Side-chain changes in a minibinder against a response regulatory domain

The target is a response regulatory domain-containing protein from Alphaproteobacteria.

Target sequence: MTSSESPDLSNEDAPKAGPTPIADPLIGARVLIVEDDPFIALALEETLLDFGMLIVGVGRSISQAKILAQNAIFDIAVLDVNLGHETIDSVADLVADRNLPFVFTTGHGRAGLPEAHRDRAIVEKPFYVEEILRTLREELIKVS

Starting binder sequence: ELEEIERRFREHPMSPLLHMKLFYLEQAVRRVRRAGERATARQIRGTRRMARMLRAEAEASIAAQQQ

Predicted structure:
Amino acid sequence: MTSSESPDLSNEDAPKAGPTPIADPLIGARVLIVEDDPFIALALEETLLDFGMLIVGVGRSISQAKILAQNAIFDIAVLDVNLGHETIDSVADLVADRNLPFVFTTGHGRAGLPEAHRDRAIVEKPFYVEEILRTLREELIKVS
Amino acid sequence: ELEEIERRFREHPMSPLLHMKLFYLEQAVRRVRRAGERATARQIRGTRRMARMLRAEAEASIAAQQQ
């Protein structure tokens, strides 16, 4: 039994791995982020990139977010309920009108959500990374 | 550099928003430390950028308190 330091790619004679698990729905999924605080937006971007998502845009105001919600090609949105002094209602309506899923991030539970979207998925701030990933996976699975 | 920011937060009162941001930075640093040599250049740069932003916000808050 010679040991060799160069890993030569022989064909697949190694012990057989089990079946390939179902791919993580986050990988390759395109996300629109709406968040006005540059630190929190960066934290979200870095987290979602770490887990294989693609960031299609970051809206920092209602006007930017509406343009992105109407025009960008995305699979899911993350919508901050507390967008400074502005409300998220019109952006949520635009995403819903396109039949695309979204989750809210909120500091005030469901009471802070737009009335028309009170039943949508939420993630309470501050959140552990696992909480937003789980919620995004659940929403992406629902629409697949 | 996280420890330095944590020290500033102990030495000076900070807003709930700044404490929430520290929580997010701590999670980012923890992910980089857990990855060790597997941490990507992007993860390291992103975490450093978060730390620089939070340090700047903390120093601005301290300066406002000293007026």

All structures and outcomes described here are computed, and none has been measured in the laboratory.

The first mutant, K21R in helix 2 of the binder, ranks far worse than the starting design. Lys21 forms a salt bridge with target Asp37 and lies against target Phe39, and arginine keeps both interactions. The contacts therefore do not explain the loss, although the broader guanidinium group may fit this site less well.

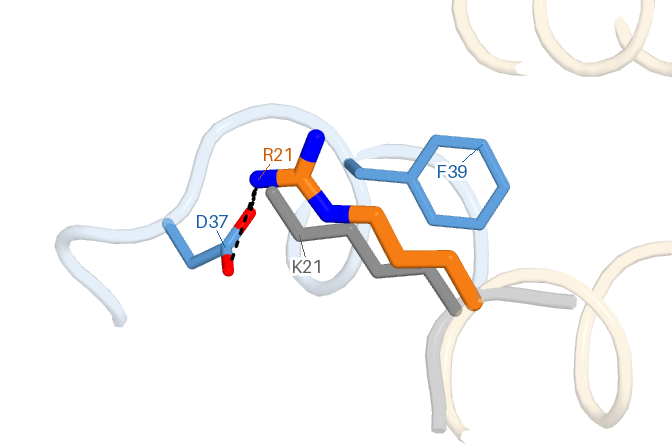
K21R beside target Asp37 and Phe39, with the old side chain in gray, the new one in orange and target residues in blue. These views use one predicted model apiece and draw its polar contacts as dashes; the text follows the consensus of the predictions, so the two can differ.

M20W, one position earlier, is predicted to impair binding severely. Met20 rests on target Ile40 and Pro126. Tryptophan also reaches target Phe39 and Phe127 and hydrogen bonds to the Phe127 backbone. Elsewhere, however, binder Phe23 leaves target Phe127, and binder Gln27 and Arg31 lose hydrogen bonds to the target's Val129 backbone and Thr47, respectively. The bulky indole seems to gain its contacts by displacing the rest of the helix.

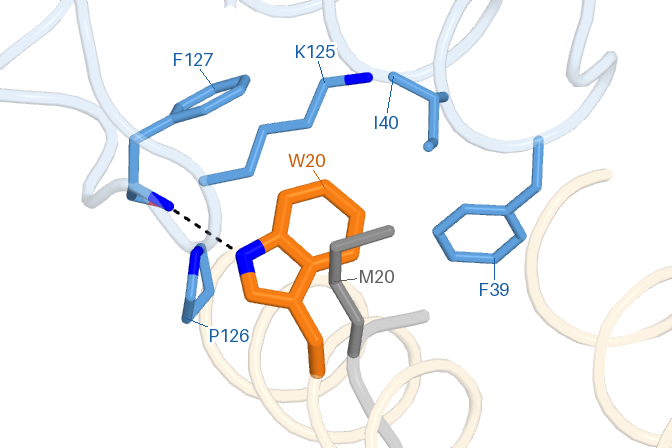
M20W with target Phe39, Ile40, Pro126 and Phe127.

In helix 3, R42F is strongly disfavored by the calculation. Arg42 forms salt bridges with target Glu46 and Asp50 and leans on target Leu49. Phenylalanine only grazes Glu46, and binder Gln43 stops packing against Asp50. A neutral ring is probably a poor substitute for a positive charge on this acidic patch.

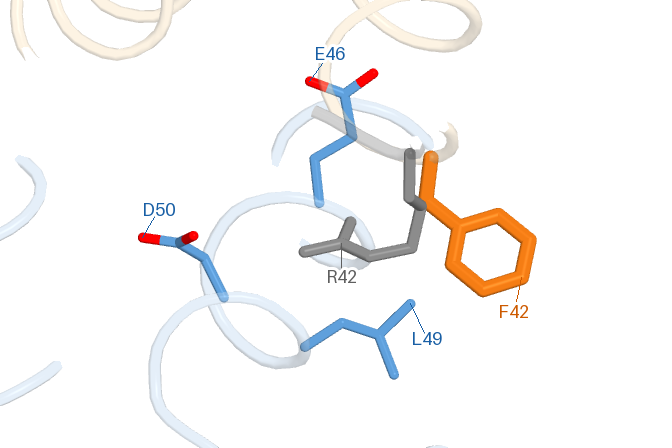
R42F with target Glu46, Leu49 and Asp50.

Y24F, in helix 2, ranks better than the starting design. Tyr24 contacts target Phe39, Ile40, Pro126 and Phe127, whereas Phe24 sits among target Ala43, Phe127, Tyr128 and Val129. Its neighbors adjust as well: binder Met20, Lys21 and Arg31 gain packing against target Phe127, Ile40 and Asp50, respectively. Binder Phe23 leaves target Pro126 and Phe127, and binder Gln27 loses its hydrogen bond to the Phe127 backbone. Removing the hydroxyl may let the ring settle into a largely nonpolar site without burying a polar group. This mutant becomes the working design.

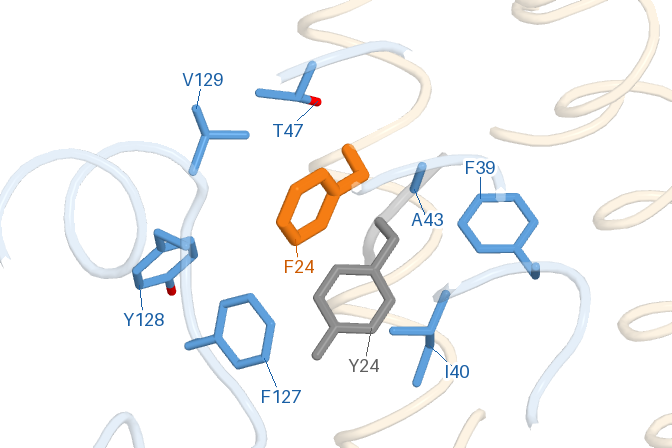
Y24F with target Phe39, Ile40, Ala43, Phe127, Tyr128 and Val129.

A further change at that position, F24Q, is expected to reduce affinity sharply relative to the working design. The calculation finds no reliable placement for the binder, so new contacts cannot be assigned. A flexible, polar amide presumably cannot replace the ring between target Ala43 and Phe127.

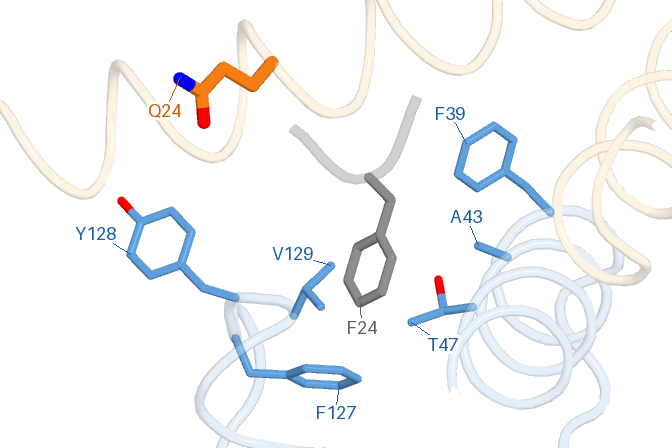
F24Q laid onto the earlier design's pose, with target Ala43, Phe127, Tyr128 and Val129.

M50V, in helix 3, also ranks far worse. Met50 stretches across Phe39, Leu42, Ala43 and Glu46 on a target helix, and with valine the bound arrangement becomes uncertain. Valine is likely too short to cover this surface, and its branch at the beta carbon also makes it less suited to a helix.

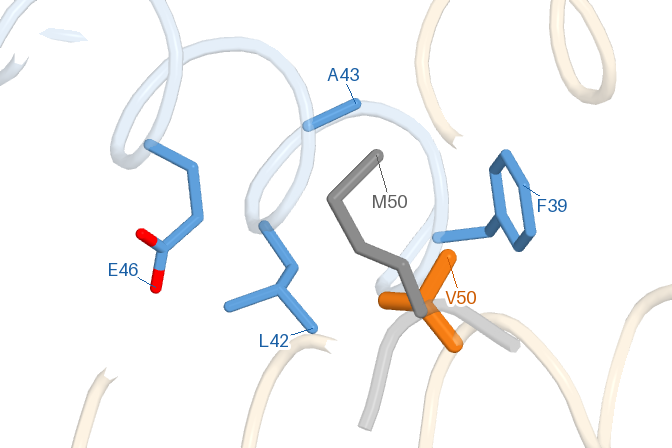
M50V with target Phe39, Leu42, Ala43 and Glu46.

Q27S, in helix 2, is predicted to improve binding. Gln27 hydrogen bonds to the target backbone in the starting design, but in the working design it merely rests against target Val129. Serine hardly reaches that residue, so no new contact accounts for the gain. One possibility is that a long polar side chain without its hydrogen bonds costs more to accommodate than it contributes. The working design now carries Y24F/Q27S.

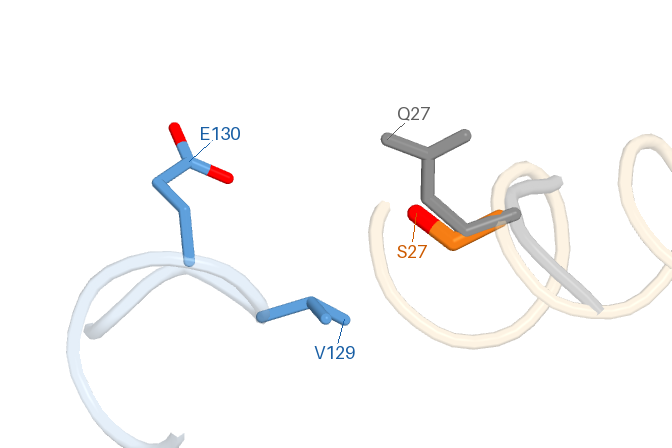
Q27S with target Val129 and Glu130.

Against this new working design, M20S ranks worse. Met20 now covers target Ile40, Pro126 and Phe127. Serine retains the Pro126 contact and hydrogen bonds to the Phe127 backbone, but gives up the other packing. As with tryptophan, a new hydrogen bond apparently fails to make up for the loss of methionine's flexible, nonpolar fit.

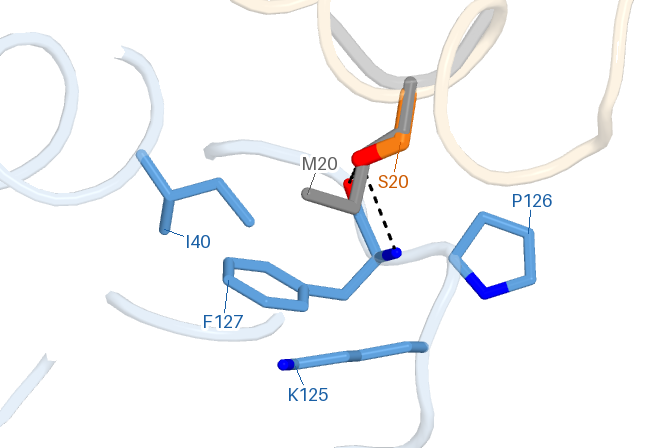
M20S with target Ile40, Lys125, Pro126 and Phe127.

The helix 3 change Q43L is expected to hurt a great deal. Gln43 lies against target Asp50 and hydrogen bonds to it, while leucine only brushes target Glu46. Binder Arg42 also loses its salt bridge to Asp50, and binder Arg31 and Met50 part from target Phe51 and Glu46, respectively, although binder Phe24 picks up target Phe39. The glutamine amide appears to support a polar network that leucine cannot join.

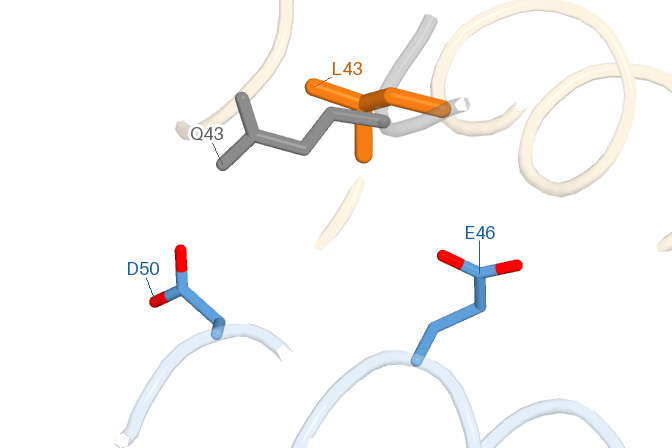
Q43L with target Glu46 and Asp50.

Farther along helix 3, L54F is disfavored by the calculation. Leu54 sits against target Phe39, but phenylalanine makes only marginal contact there despite its greater size. Aromatic rings need suitable geometry to pack together, and this position may not provide it.

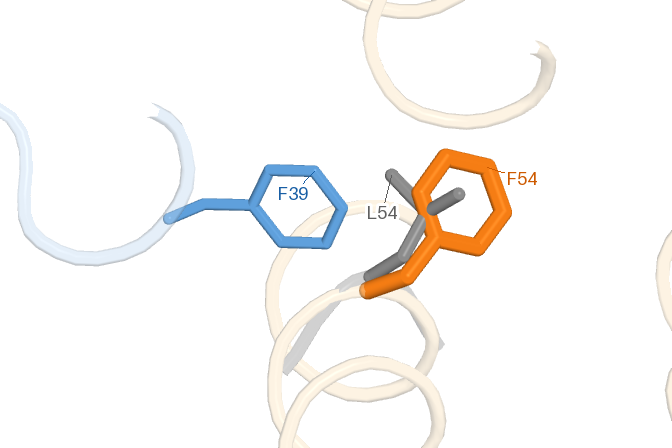
L54F with target Phe39.

Back in helix 2, K21H is predicted to impair binding greatly. Lys21 pairs with target Asp37 and, in the working design, touches target Phe39 and Ile40. The histidine mutant gives no dependable model of the complex. Histidine is shorter and mostly uncharged at neutral pH. Since arginine also fares badly while keeping the salt bridge, the site seems to need lysine's shape as well as its charge.

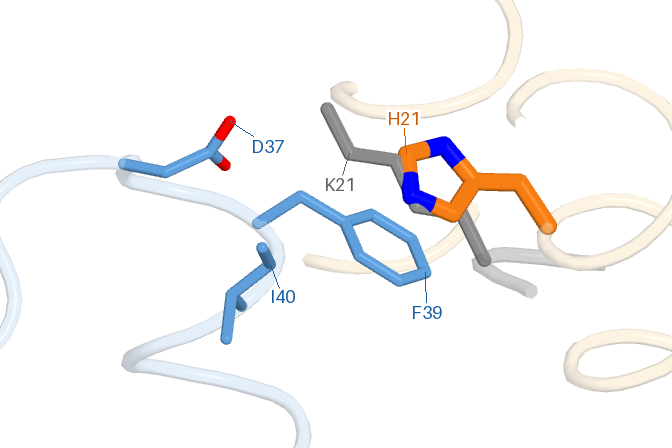
K21H laid onto the earlier design's pose, with target Asp37, Phe39 and Ile40.

F24H ranks far below the working design. Histidine keeps the contacts of Phe24 with target Ala43 and Phe127 and adds a hydrogen bond to the Phe127 backbone. It no longer packs against target Tyr128 and Val129, however, and binder Met50 loses target Glu46. A smaller, more polar ring probably fills the site too poorly.

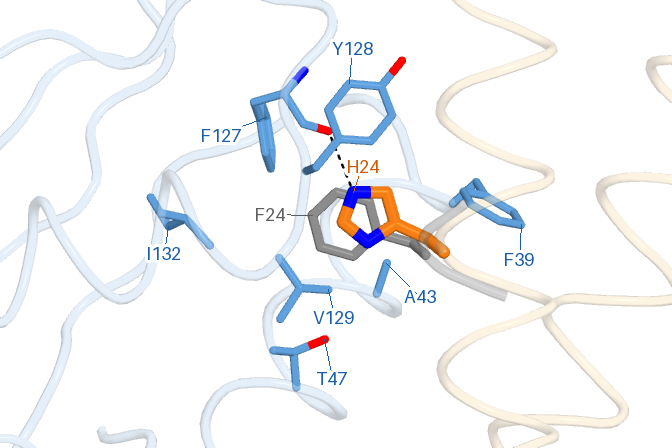
F24H with target Ala43, Phe127, Tyr128 and Val129.

The adjacent change F23G is expected to leave affinity about the same. Phe23 lies against target Tyr128 and Val129, whereas glycine makes no lasting contact. Those interactions thus seem to add little overall, a reminder that a residue can touch the target without being essential. The working design keeps Phe23.

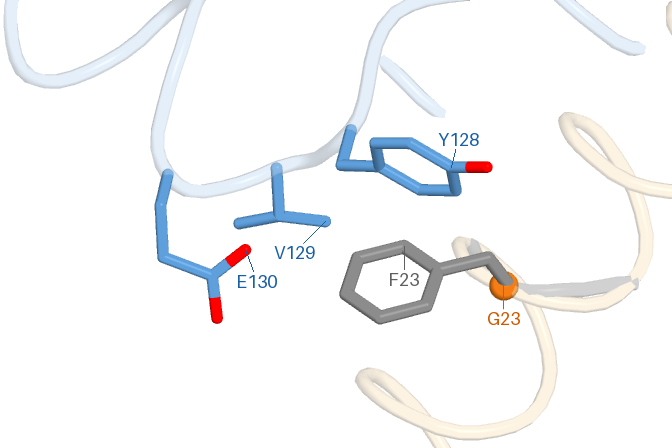
F23G with target Tyr128, Val129 and Glu130.

The calculation strongly disfavors L54D in helix 3. With aspartate replacing the leucine that meets target Phe39, the binder cannot be positioned with any certainty. A carboxylate is costly to remove from water and is probably a poor partner for that ring. Together with L54F, this suggests a need for a nonpolar side chain of about leucine's size and shape.

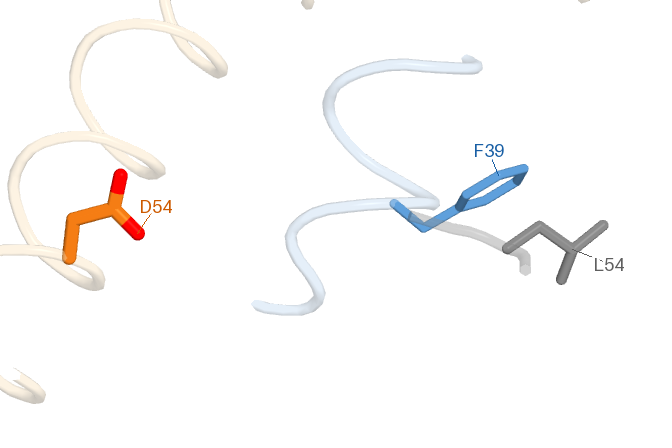
L54D laid onto the earlier design's pose, with target Phe39.

F24N, in helix 2, is expected to reduce affinity substantially. Asparagine hydrogen bonds to the target backbone at Phe127 and Val129 and still touches Tyr128 and Val129, but lacks the ring's packing against Ala43 and Phe127. Binder Met20 gains target Tyr128, while binder Ser27 and Arg31 make a hydrogen bond and a salt bridge, respectively, with target Glu130. In exchange, binder Phe23 loses target Val129, binder Arg31 loses target Phe51, and binder Met50 loses target Glu46. The new polar interactions seem unable to repay the lost packing. Tyrosine, glutamine, histidine and asparagine all rank below phenylalanine here, which points to a preference for a wholly nonpolar ring.

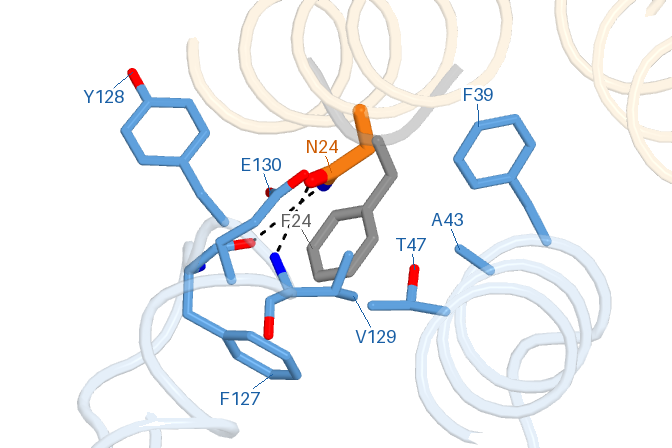
F24N with target Ala43, Phe127, Tyr128, Val129 and Glu130.

R42M, in helix 3, ranks far worse. Methionine is long and flexible like arginine, yet it only skims target Glu46, losing the salt bridges and the contact with target Leu49. Binder Arg31 also lets go of target Thr47 and Phe51, and binder Gln43 no longer packs against target Asp50, though binder Phe24 gains target Phe39. With both phenylalanine and methionine disfavored, positive charge is the likely requirement.

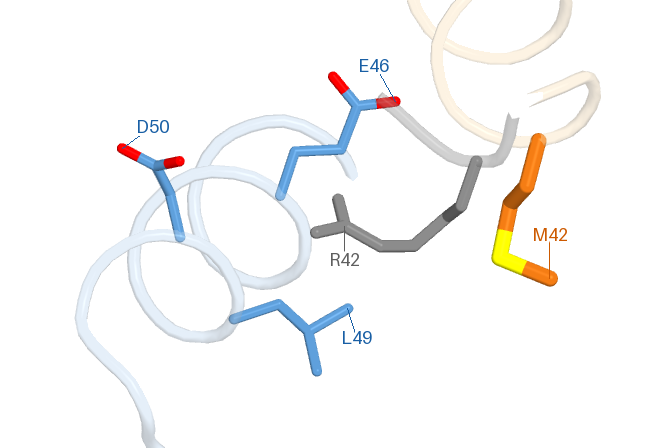
R42M with target Glu46, Leu49 and Asp50.

R38Y, in a binder loop, is predicted to make little difference to binding. Neither arginine nor tyrosine has a persistent contact with the target, which may be why this charge can be removed when that of binder Arg42 cannot. The change is not carried forward.

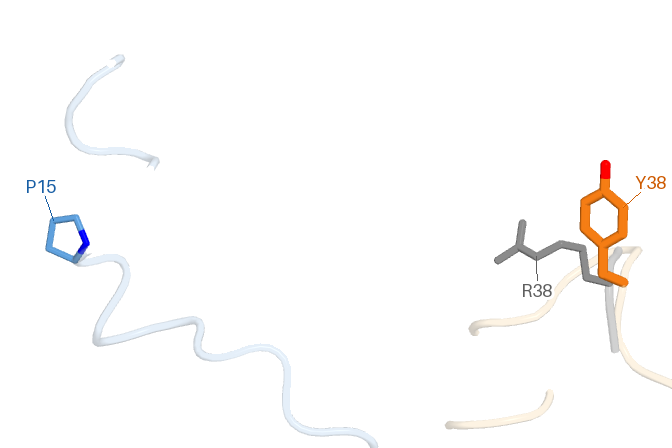
R38Y with target Pro15.

E57T, in helix 3, is expected to hurt severely. Glu57 lies near target Asp37, so removing its negative charge might seem to relieve a repulsion, yet the mutant has no well-defined bound position. The contacts do not explain this. Glutamate may help to maintain the binder's own structure, and threonine is a weaker helix former.

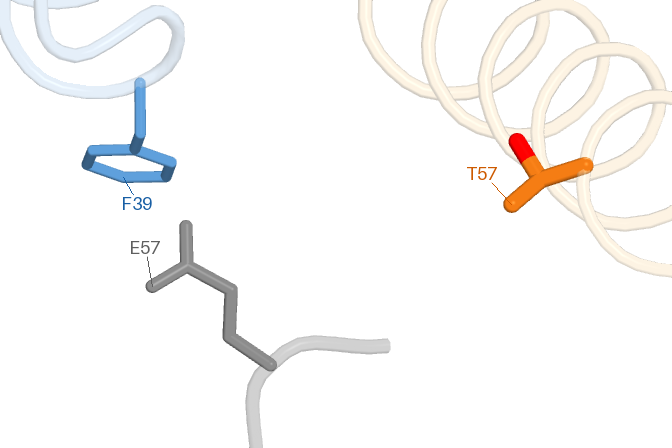
E57T laid onto the earlier design's pose, with target Phe39.

The best design overall is Y24F/Q27S, which ranks better than the starting design and has a confidently predicted interface.

Final binder sequence: ELEEIERRFREHPMSPLLHMKLFFLESAVRRVRRAGERATARQIRGTRRMARMLRAEAEASIAAQQQ

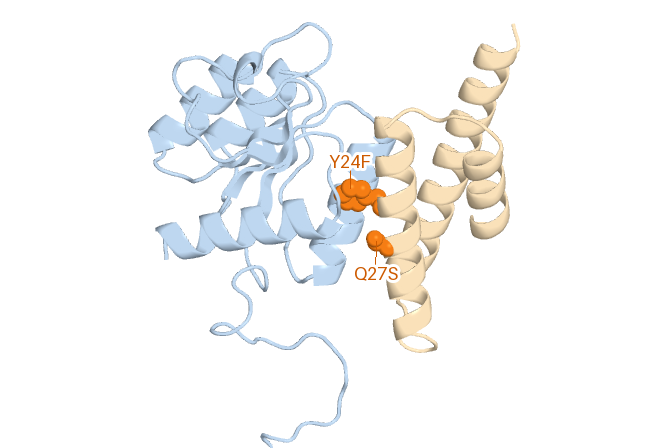
The final complex, with the target in pale blue, the binder in pale orange and the side chains changed by Y24F/Q27S as orange spheres.

The predictions favor a binder that covers the target's nonpolar surface, around Phe39, Ile40, Ala43 and Pro126 to Val129, with closely fitted hydrophobic side chains. On the binder, this means phenylalanine at position 24, long and flexible methionines at 20 and 50, and leucine at 54. The target's acidic residues are best served by binder Lys21 opposite Asp37, binder Arg42 opposite Glu46 and Asp50, and the amide of binder Gln43 at Asp50. Binder Arg31 also engages target Thr47 and Asp50, although no mutant tests it directly. With Phe24 in place, a small serine is preferred to glutamine at binder position 27, while positions 23 and 38 tolerate the changes tried.

The predictions argue against polar side chains at binder positions 20, 24 and 54, even where they add hydrogen bonds. They also disfavor bulky rings at 20 and 54, a short branched residue at 50, nonpolar replacements at 42 and 43, and even arginine in place of Lys21. Binder Glu57 is best retained, despite the like charge nearby on the target.